The site on this EfeO-type cupredoxin-like domain-containing protein poses a mixed chemical problem. Glutamates, lysines and an arginine lie among exposed hydrophobic side chains, spread over strands and proline-rich loops. An antibody Fv that covers this surface displaces water from charged and nonpolar groups alike.

Target sequence: MSKFLRASLLMLSLGVVMPAFAGLPSYDLELKDGALNPSTLEVKAGERFKLNLHNTGKGPVEFESQRLRQEKVLAPGAKSFVVIPPLKKGEYEFFDEFHLPDAKGKIIVQ

Starting Fv: VH: EVTLKESGPALVKPTQTLTLTCTFSGFSLNLPQMGVGWIRQPPGKALEWLANIRYNDRKSYNPSLKNRLTISKDTSKNQVVLTMTNMDPVDTATYYCARKDRKLLDVWGQGTMVTVSS VL: DIQMTQSPSSLSASVGDRVTITCLASEDVNLGLAWYQQKPGKAPKLLIYAASFLQSGVPSRFSGSGSGTDYTLTISSLQPEDFATYYCQQDLFNTLTFGGGTKVEIK

Predicted structure:
């Protein structure tokens, strides 16, 4: 998914539009049977970004955040993504409820 | 062995406040994955979720009933309490509490019937 | 509010039949869907979570499928003990909504 978006950005360079259409900053999150990689993600305040999700485990996993109003369940092997609107500085917790208490992470916005 | 048991009045008059207690054993609300939910079922009708409470006192309520419901816990007594104000005959139902283990309502109490009538 | 519409509201079938029950959510519930079985006078019993995963101890004749707004519970070969009412339930953002139920009667 994220690789397709980057390729799409290159295709937009046909000279009719804005000089550079930079793609959204893109980050990857692997969810594997309770492991979250990375468990801490740093992003810039005020900047929209794409978070790519990949369940590499054997059971269901979840990306959930109350502050971000996001909740996605992923079947084994599934890939998905969420687009996060610009955020104010702060910490935004996320978790995989299927694998609590250990499966917790945060997005640090600064 | 996980068990939950609902207790409270069998009969409530209209406008009164219903207080129900869920007493449980075999698990603790001090564990981050644990919670307790309340669900009701009018005779012959569908299940209706009322409220949840989590280990960290995080609460959620059925939006259509939010102004009438309060959920609280006493972790040291293994109890969760539901209060529902301004009872009406349409609130006549069997009331269940259930363990919410992560996302799952996996163990339910037997239920307690509450009748609301004059 | 996410609304869950189950169909049919009731059905009759013979032992050995394949039974299909559907659940339509008013918005995408992202596989956050469970199925429950309730027998008369008893509390509900969890059958399926995350749309397609069987709870421990549930017979393999039960299966769940679907995504987005459309979900299905299937009983591949109906048994006499499967006489019950079945409910779907979504749990997005720790806010639960049950479907209206499907009563399965054995001929």
């Amino acid at each position: 998914m994220s690789k397709f978006l980057r390729a799409s950005l290159l295709m937009l360079s046909l000279g009719v539009v804005m000089p550079a259409f930079a793609g959204l900053p893109s980050y990857d999150l692997e969810l594997k049977d309770g492991a979250l990689n990375p468990s801490t993600l740093e992003v810039k305040a005020g900047e929209r970004f794409k978070l790519n999700l990949h369940n590499t485990g054997k059971g269901p996993v979840e990306f959930e955040s109350q502050r971000l109003r996001q909740e996605k369940v992923l079947a084994p092997g599934a890939k998905s993504f969420v687009v996060i609107p610009p955020l104010k500085k702060g910490e935004y917790e996320f978790f995989d409820e299927f694998h609590l208490p250990d499966a917790k992470g945060k997005i640090i916005v600064q | 062995e996980v068990t939950l048991k609902e207790s409270g009045p069998a009969l409530v008059k209209p406008t009164q406040t219903l207080t129900l207690t869920c007493t449980f054993s075999g698990f603790s609300l001090n564990l981050p994955q644990m919670g307790v939910g309340w669900i009701r079922q009018p005779p012959g009708k569908a299940l209706e979720w009322l409220a949840n409470i989590r280990y960290n006192d995080r609460k959620s309520y059925n939006p259509s009933l939010k102004n009438r419901l309060t959920i609280s816990k006493d972790t040291s007594k293994n109890q969760v309490v539901l209060t529902m104000t301004n009872m009406d005959p349409v609130d006549t139902a069997t009331y269940y509490c259930a363990r919410k283990d992560r996302k799952l309502l996996d163990v339910w109490g037997q239920g307690t019937m509450v009748t609301v009538s004059s | 509010d996410i609304q869950m519409t189950q169909s049919p509201s009731s059905l009759s079938a013979s032992v050995g039949d394949r039974v299909t029950i559907t659940c339509l959510a008013s918005e995408d519930v992202n596989l956050g869907l469970a199925w429950y079985q309730q027998k008369p006078g008893k509390a509900p019993k969890l059958l399926i979570y995350a749309a397609s995963f069987l709870q421990s101890g549930v017979p393999s004749r039960f299966s769940g499928s679907g995504s987005g707004t459309d979900y299905t519970l299937t009983i591949s070969s109906l048994q006499p003990e499967d006489f019950a009412t079945y409910y779907c339930q979504q749990d997005l953002f720790n806010t639960l909504t049950f479907g209206g139920g499907t009563k399965v009667e054995i001929k």

All structures and binding outcomes described here are computed, not measured in a laboratory. Numbering is sequential along each chain. Binder residues carry the label VH or VL, and unlabelled residues belong to the target.

With VH P32->A and VH R102->L in place, the binder is predicted to underperform the starting design. Before the swaps, VH P32 in CDR-H1 rests against P101, while VH R102 in CDR-H3 lies along E97 and F98 and hydrogen bonds to the backbone of F98 and L100. A leucine side chain cannot form such bonds, but the variant has no reliable modelled pose, and the effects of the swaps cannot be separated.

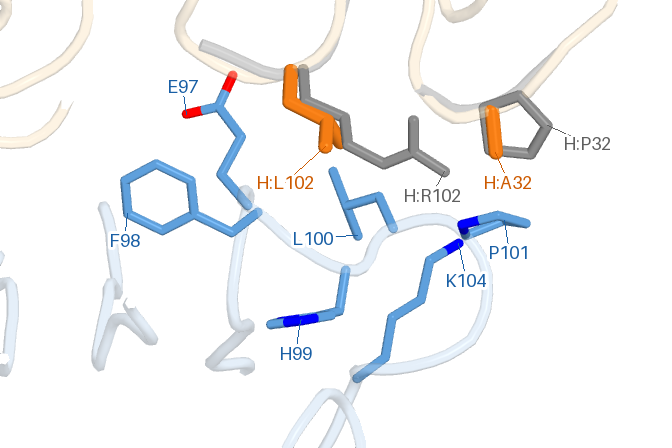
VH R102->L and VH P32->A are laid onto the earlier design's pose near target E97, F98, L100 and P101, with old side chains gray, new ones orange and target residues blue. Each close-up shows one of several predicted models, with close polar atoms joined by dashes; the discussion ignores those that don't recur across predictions.

In the variant with VH Q33->I and VL D91->R, the predicted hold on the target is far weaker. VH Q33 in CDR-H1 originally contacts L100, and VL D91 in CDR-L3 sits near the like charge of E71. Reversing that charge looks favorable on paper, but the variant cannot be placed with confidence, so the cause of the loss is unresolved.

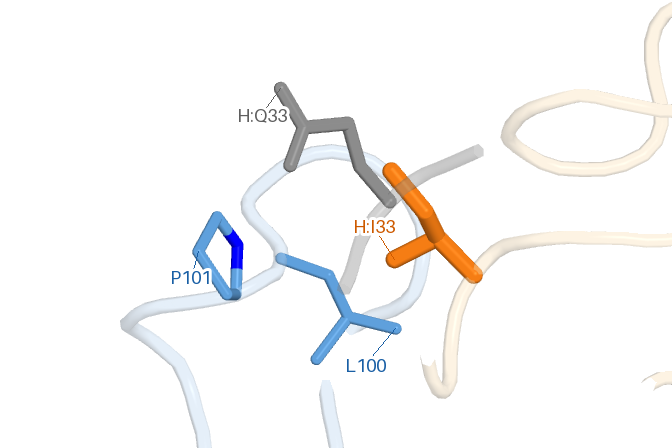
VH Q33->I is shown with target L100 and P101.

For VL F53->Y, predicted binding is weakened relative to the starting design. The CDR-L2 phenylalanine covers G59, P60 and P76. Tyrosine keeps the proline contacts but loses G59, and VL N30 loses its hydrogen bonds to the backbone of E71 and V73. The added hydroxyl may fit poorly against these loops and shift the light chain.

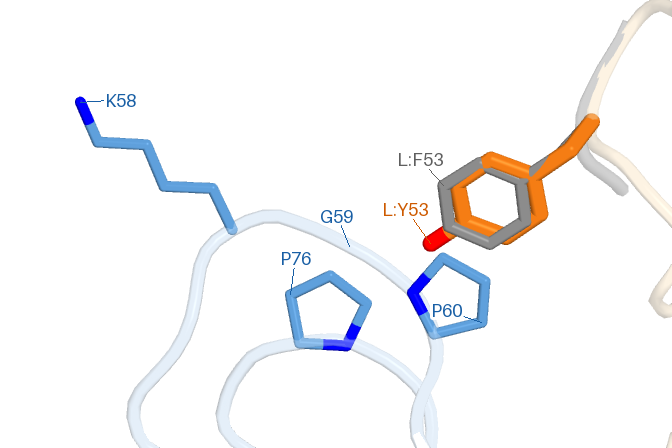
VL F53->Y is shown with target K58, G59, P60 and P76.

VL F53->L leaves the modelled hold looser than that of the starting design. No dependable pose shows what becomes of the contacts with G59, P60 and P76. Since leucine is also nonpolar, the result suggests that the size and flat shape of the phenyl ring matter.

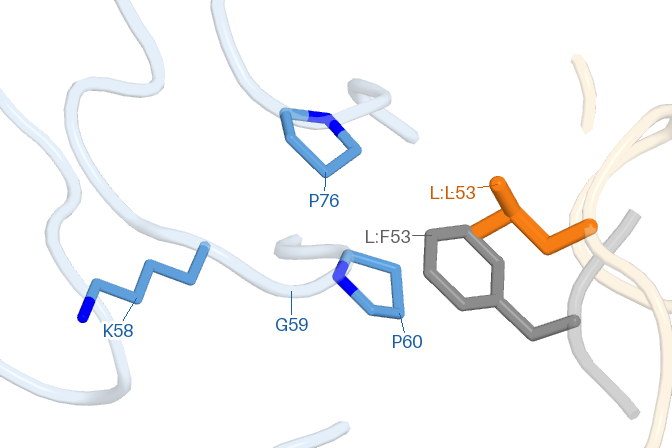
VL F53->L is shown beside target G59, P60 and P76.

With VH P32->E and VL L54->H, the binder is predicted to outperform the starting design, and this variant becomes the best design so far. The glutamate preserves the proline's contact with P101 and adds a salt bridge to K104. VL position 54, in CDR-L2, makes no steady target contact with either side chain. The new charge pair is a plausible explanation, although neither swap is tested alone.

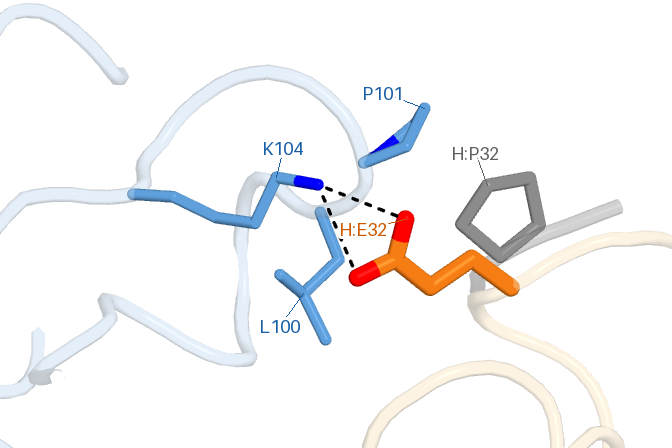
VH P32->E is shown with target L100, P101 and K104.

In the variant with VL N30->D and VL G32->K, the computed hold is stronger than that of the best design so far, and both swaps are kept. Just before the change, these CDR-L1 positions only graze the strand running from E71 to V73. VL D30 now forms a salt bridge with K72 and a hydrogen bond to the V73 backbone. VL K32 lies against E71 and V73, pairing with the E71 carboxylate and hydrogen bonding to that residue's backbone.

Elsewhere, VH K103 gains a salt bridge to E64, and the like-charge approach of VL D91 to E71 disappears. The salt bridge from VH K100 to E97 and the packing of VL L92 on E71 are lost. The net gain probably reflects opposite charges placed along the strand, though the share of each swap is unknown.

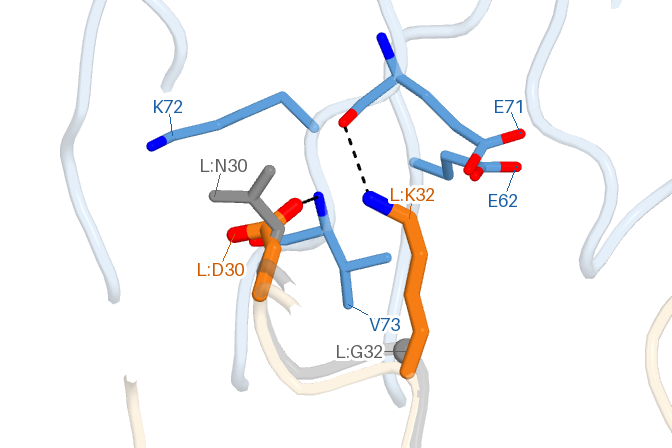
VL N30->D and VL G32->K are shown with target E62, E71, K72 and V73.

For VL K32->G with VL F93->M, predicted binding is weakened relative to the best design so far. Glycine gives up the lysine's bonds to E71 and only brushes V73, and VH K103 loses its bridge to E64. In CDR-L3, methionine retains the phenylalanine's contacts with R69 and E71, including the backbone hydrogen bond. New packing of VL L31 on A75 and VL L92 on E71 evidently does not compensate. The contacts point toward the missing lysine, but a cost from methionine cannot be excluded.

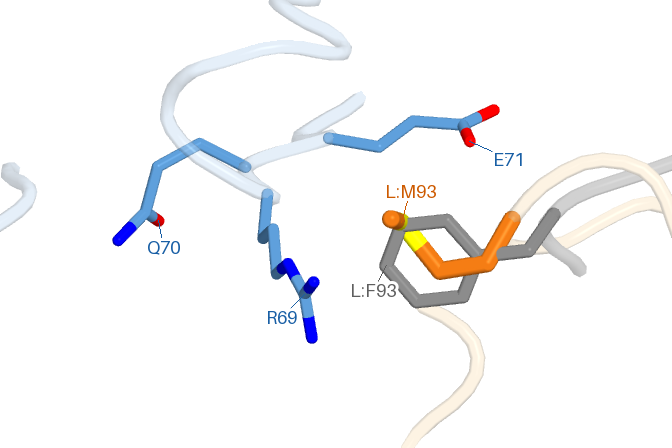
VL F93->M is shown with target R69, Q70 and E71.

VL F53->I together with VL F93->L leaves the predicted hold far looser. Isoleucine reaches P60 but no longer G59 or P76. Leucine keeps the backbone hydrogen bond to E71 but loses the packing against R69 and E71, and the salt bridge from VL K32 to E71 also disappears. Taken together, the branched side chains seem unable to cover the surface that the rings do.

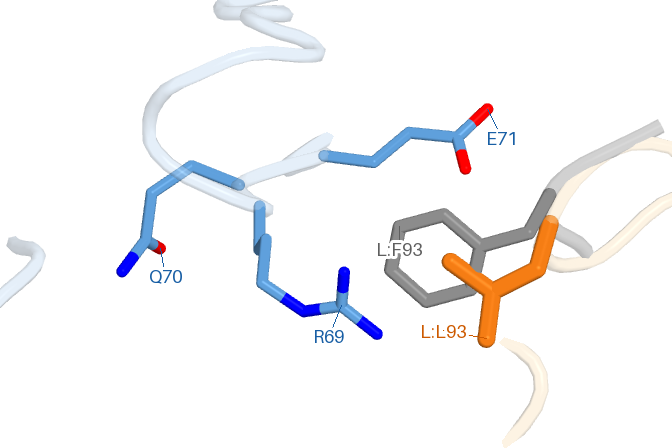
VL F93->L is shown beside target R69, Q70 and E71.

With VH L104->F in place, the binder is expected to underperform the best design so far. The CDR-H3 leucine has no steady target contact, whereas phenylalanine reaches F98. However, VH R102 trades its hydrogen bond to the L100 backbone for one to the E97 backbone, VH Q33 loses contact with L100, and VH K103 stops packing against E62. The larger ring appears to gain its contact by disturbing its neighbors.

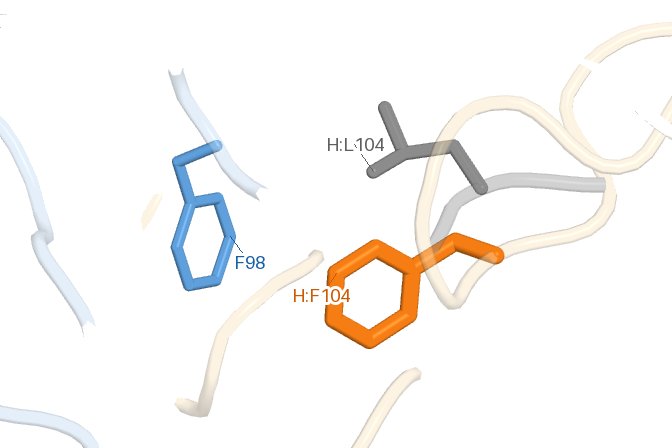
VH L104->F is shown with target F98.

In the VL L92->S variant, the predicted hold is stronger, and the swap is carried forward. Leucine and serine both make only glancing contact with E71 from this CDR-L3 position, so the contacts do not explain the gain. A small polar residue may simply be easier to accommodate beside a charged surface.

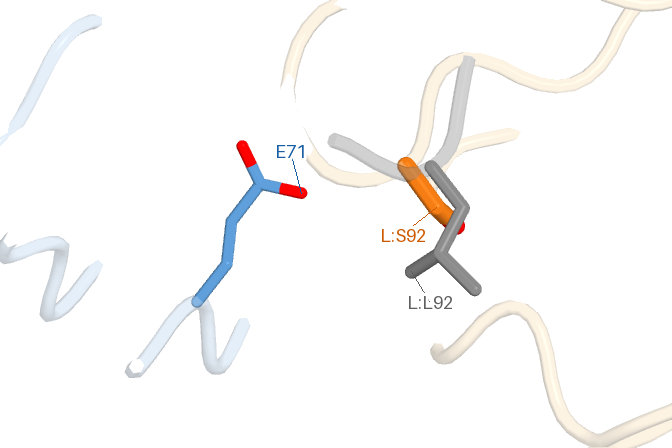
VL L92->S is shown with target E71.

For VH K103->P, computed binding is greatly weakened relative to the best design so far. This CDR-H3 lysine lies against E62, E97 and F98 and forms salt bridges with E62, E64, E71 and E97. Proline still touches E97 and F98 but makes none of the bridges, and VL F93 loses contact with R69. Removing the positive charge from the acidic cluster is the likely cost, although proline may also constrain the loop.

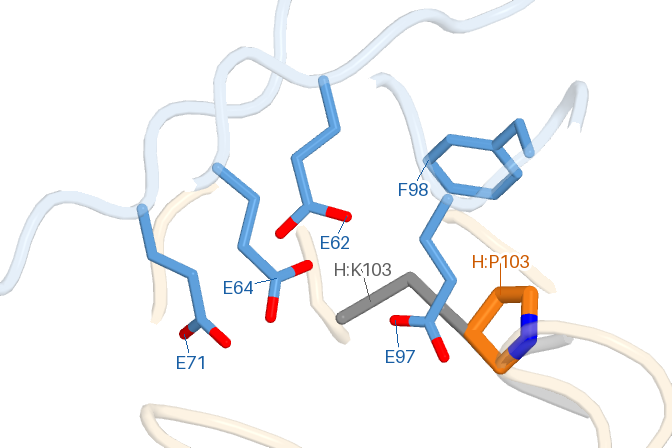
VH K103->P is shown with target E62, E64, E71, E97 and F98.

VH R102->I leaves the modelled hold far looser than that of the best design so far. The variant yields no trustworthy pose, but this single swap shows that the prediction depends on the position. A short, branched hydrocarbon presumably cannot replace arginine's reach along E97 and F98 or its hydrogen bonds to the backbone of F98 and L100.

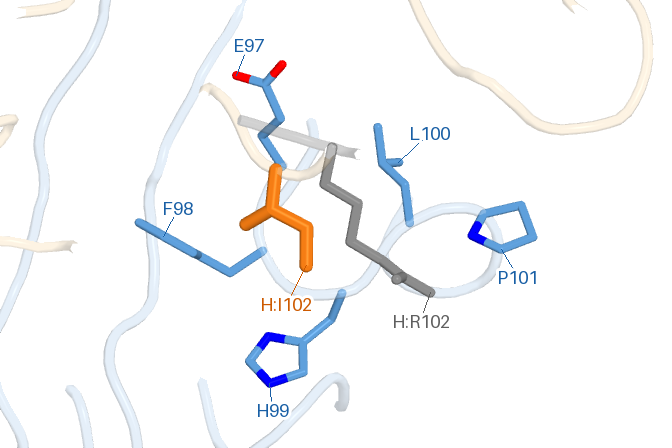
VH R102->I is shown with target E97, F98, H99, L100 and P101.

With VH K103->L and VL F53->H, the binder is predicted to fall far below the best design so far. Leucine, like proline, keeps contact with E97 and F98 but forfeits the salt bridges. Histidine touches P60 and loses G59 and P76. VL K32 picks up a bridge to E62 while losing its hydrogen bond to the E71 backbone. The result fits a need for positive charge at VH position 103, though either swap could contribute.

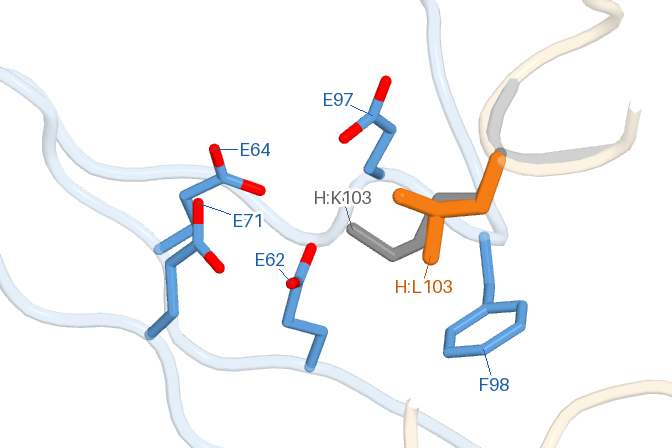
VH K103->L is shown beside target E62, E64, E71, E97 and F98.

In the variant with VH R58->Y and VH R102->T, the expected hold is far weaker. In CDR-H2, tyrosine stays against Q66 but lacks the arginine's hydrogen bond to it. Threonine likewise stays against E97 and F98 without bonding to the backbone of F98 or L100, and VH K103 loses its packing on E62, E97 and F98. For this pair of swaps, contact without hydrogen bonding appears insufficient.

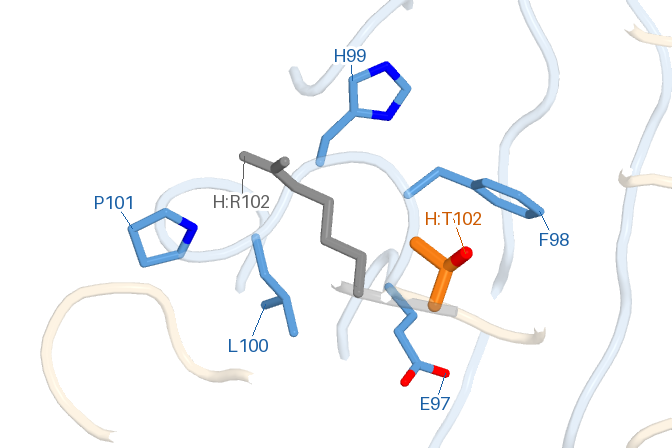
VH R102->T is shown beside target E97, F98 and L100.

For VL K32->H with VL D91->N, predicted binding is greatly weakened. Histidine still lies against E71 and V73 and hydrogen bonds to E62 and E71, but the salt bridge is gone. Asparagine, like the aspartate it replaces, scarcely reaches E71, while VL F93 loses contact with R69 and Q70. A mostly neutral histidine is plausibly a poor substitute for lysine here, but its effect is not isolated.

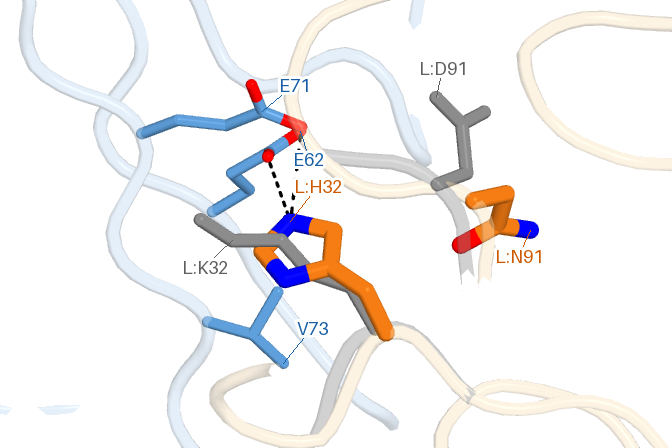
VL K32->H and VL D91->N are shown with target E62, E71 and V73.

The best design overall combines VH P32->E with VL N30->D, VL G32->K, VL L54->H and VL L92->S. It is predicted to bind far better than the starting design, and its interface is modelled with confidence.

Final Fv: VH: EVTLKESGPALVKPTQTLTLTCTFSGFSLNLEQMGVGWIRQPPGKALEWLANIRYNDRKSYNPSLKNRLTISKDTSKNQVVLTMTNMDPVDTATYYCARKDRKLLDVWGQGTMVTVSS VL: DIQMTQSPSSLSASVGDRVTITCLASEDVDLKLAWYQQKPGKAPKLLIYAASFHQSGVPSRFSGSGSGTDYTLTISSLQPEDFATYYCQQDSFNTLTFGGGTKVEIK

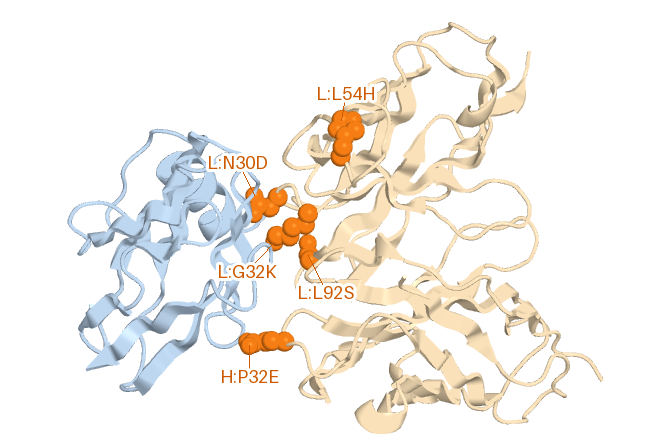
The whole final complex is shown with the target pale blue, the binder pale orange and the side chains that differ from the start as orange spheres.

The predictions favor a binder anchored by long, basic CDR-H3 side chains: VH K103 among E62, E64, E71 and E97, and VH R102 bonded to the backbone of F98 and L100. Around this core they favor locally matched charges, with VL K32 facing E71, VL D30 facing K72 and VH E32 facing K104, although the evidence for these comes from paired swaps. A plain phenyl ring is preferred at VL position 53, over G59, P60 and P76, and serine is preferred to leucine at VL position 92. VL F93 along R69 to E71 and VH R58 at Q66 also belong to the favored interface, with less certain individual weight. The changes to avoid are those that replace the basic anchors with neutral residues, alter the VL F53 ring, or add aromatic bulk at VH position 104 at the expense of existing contacts.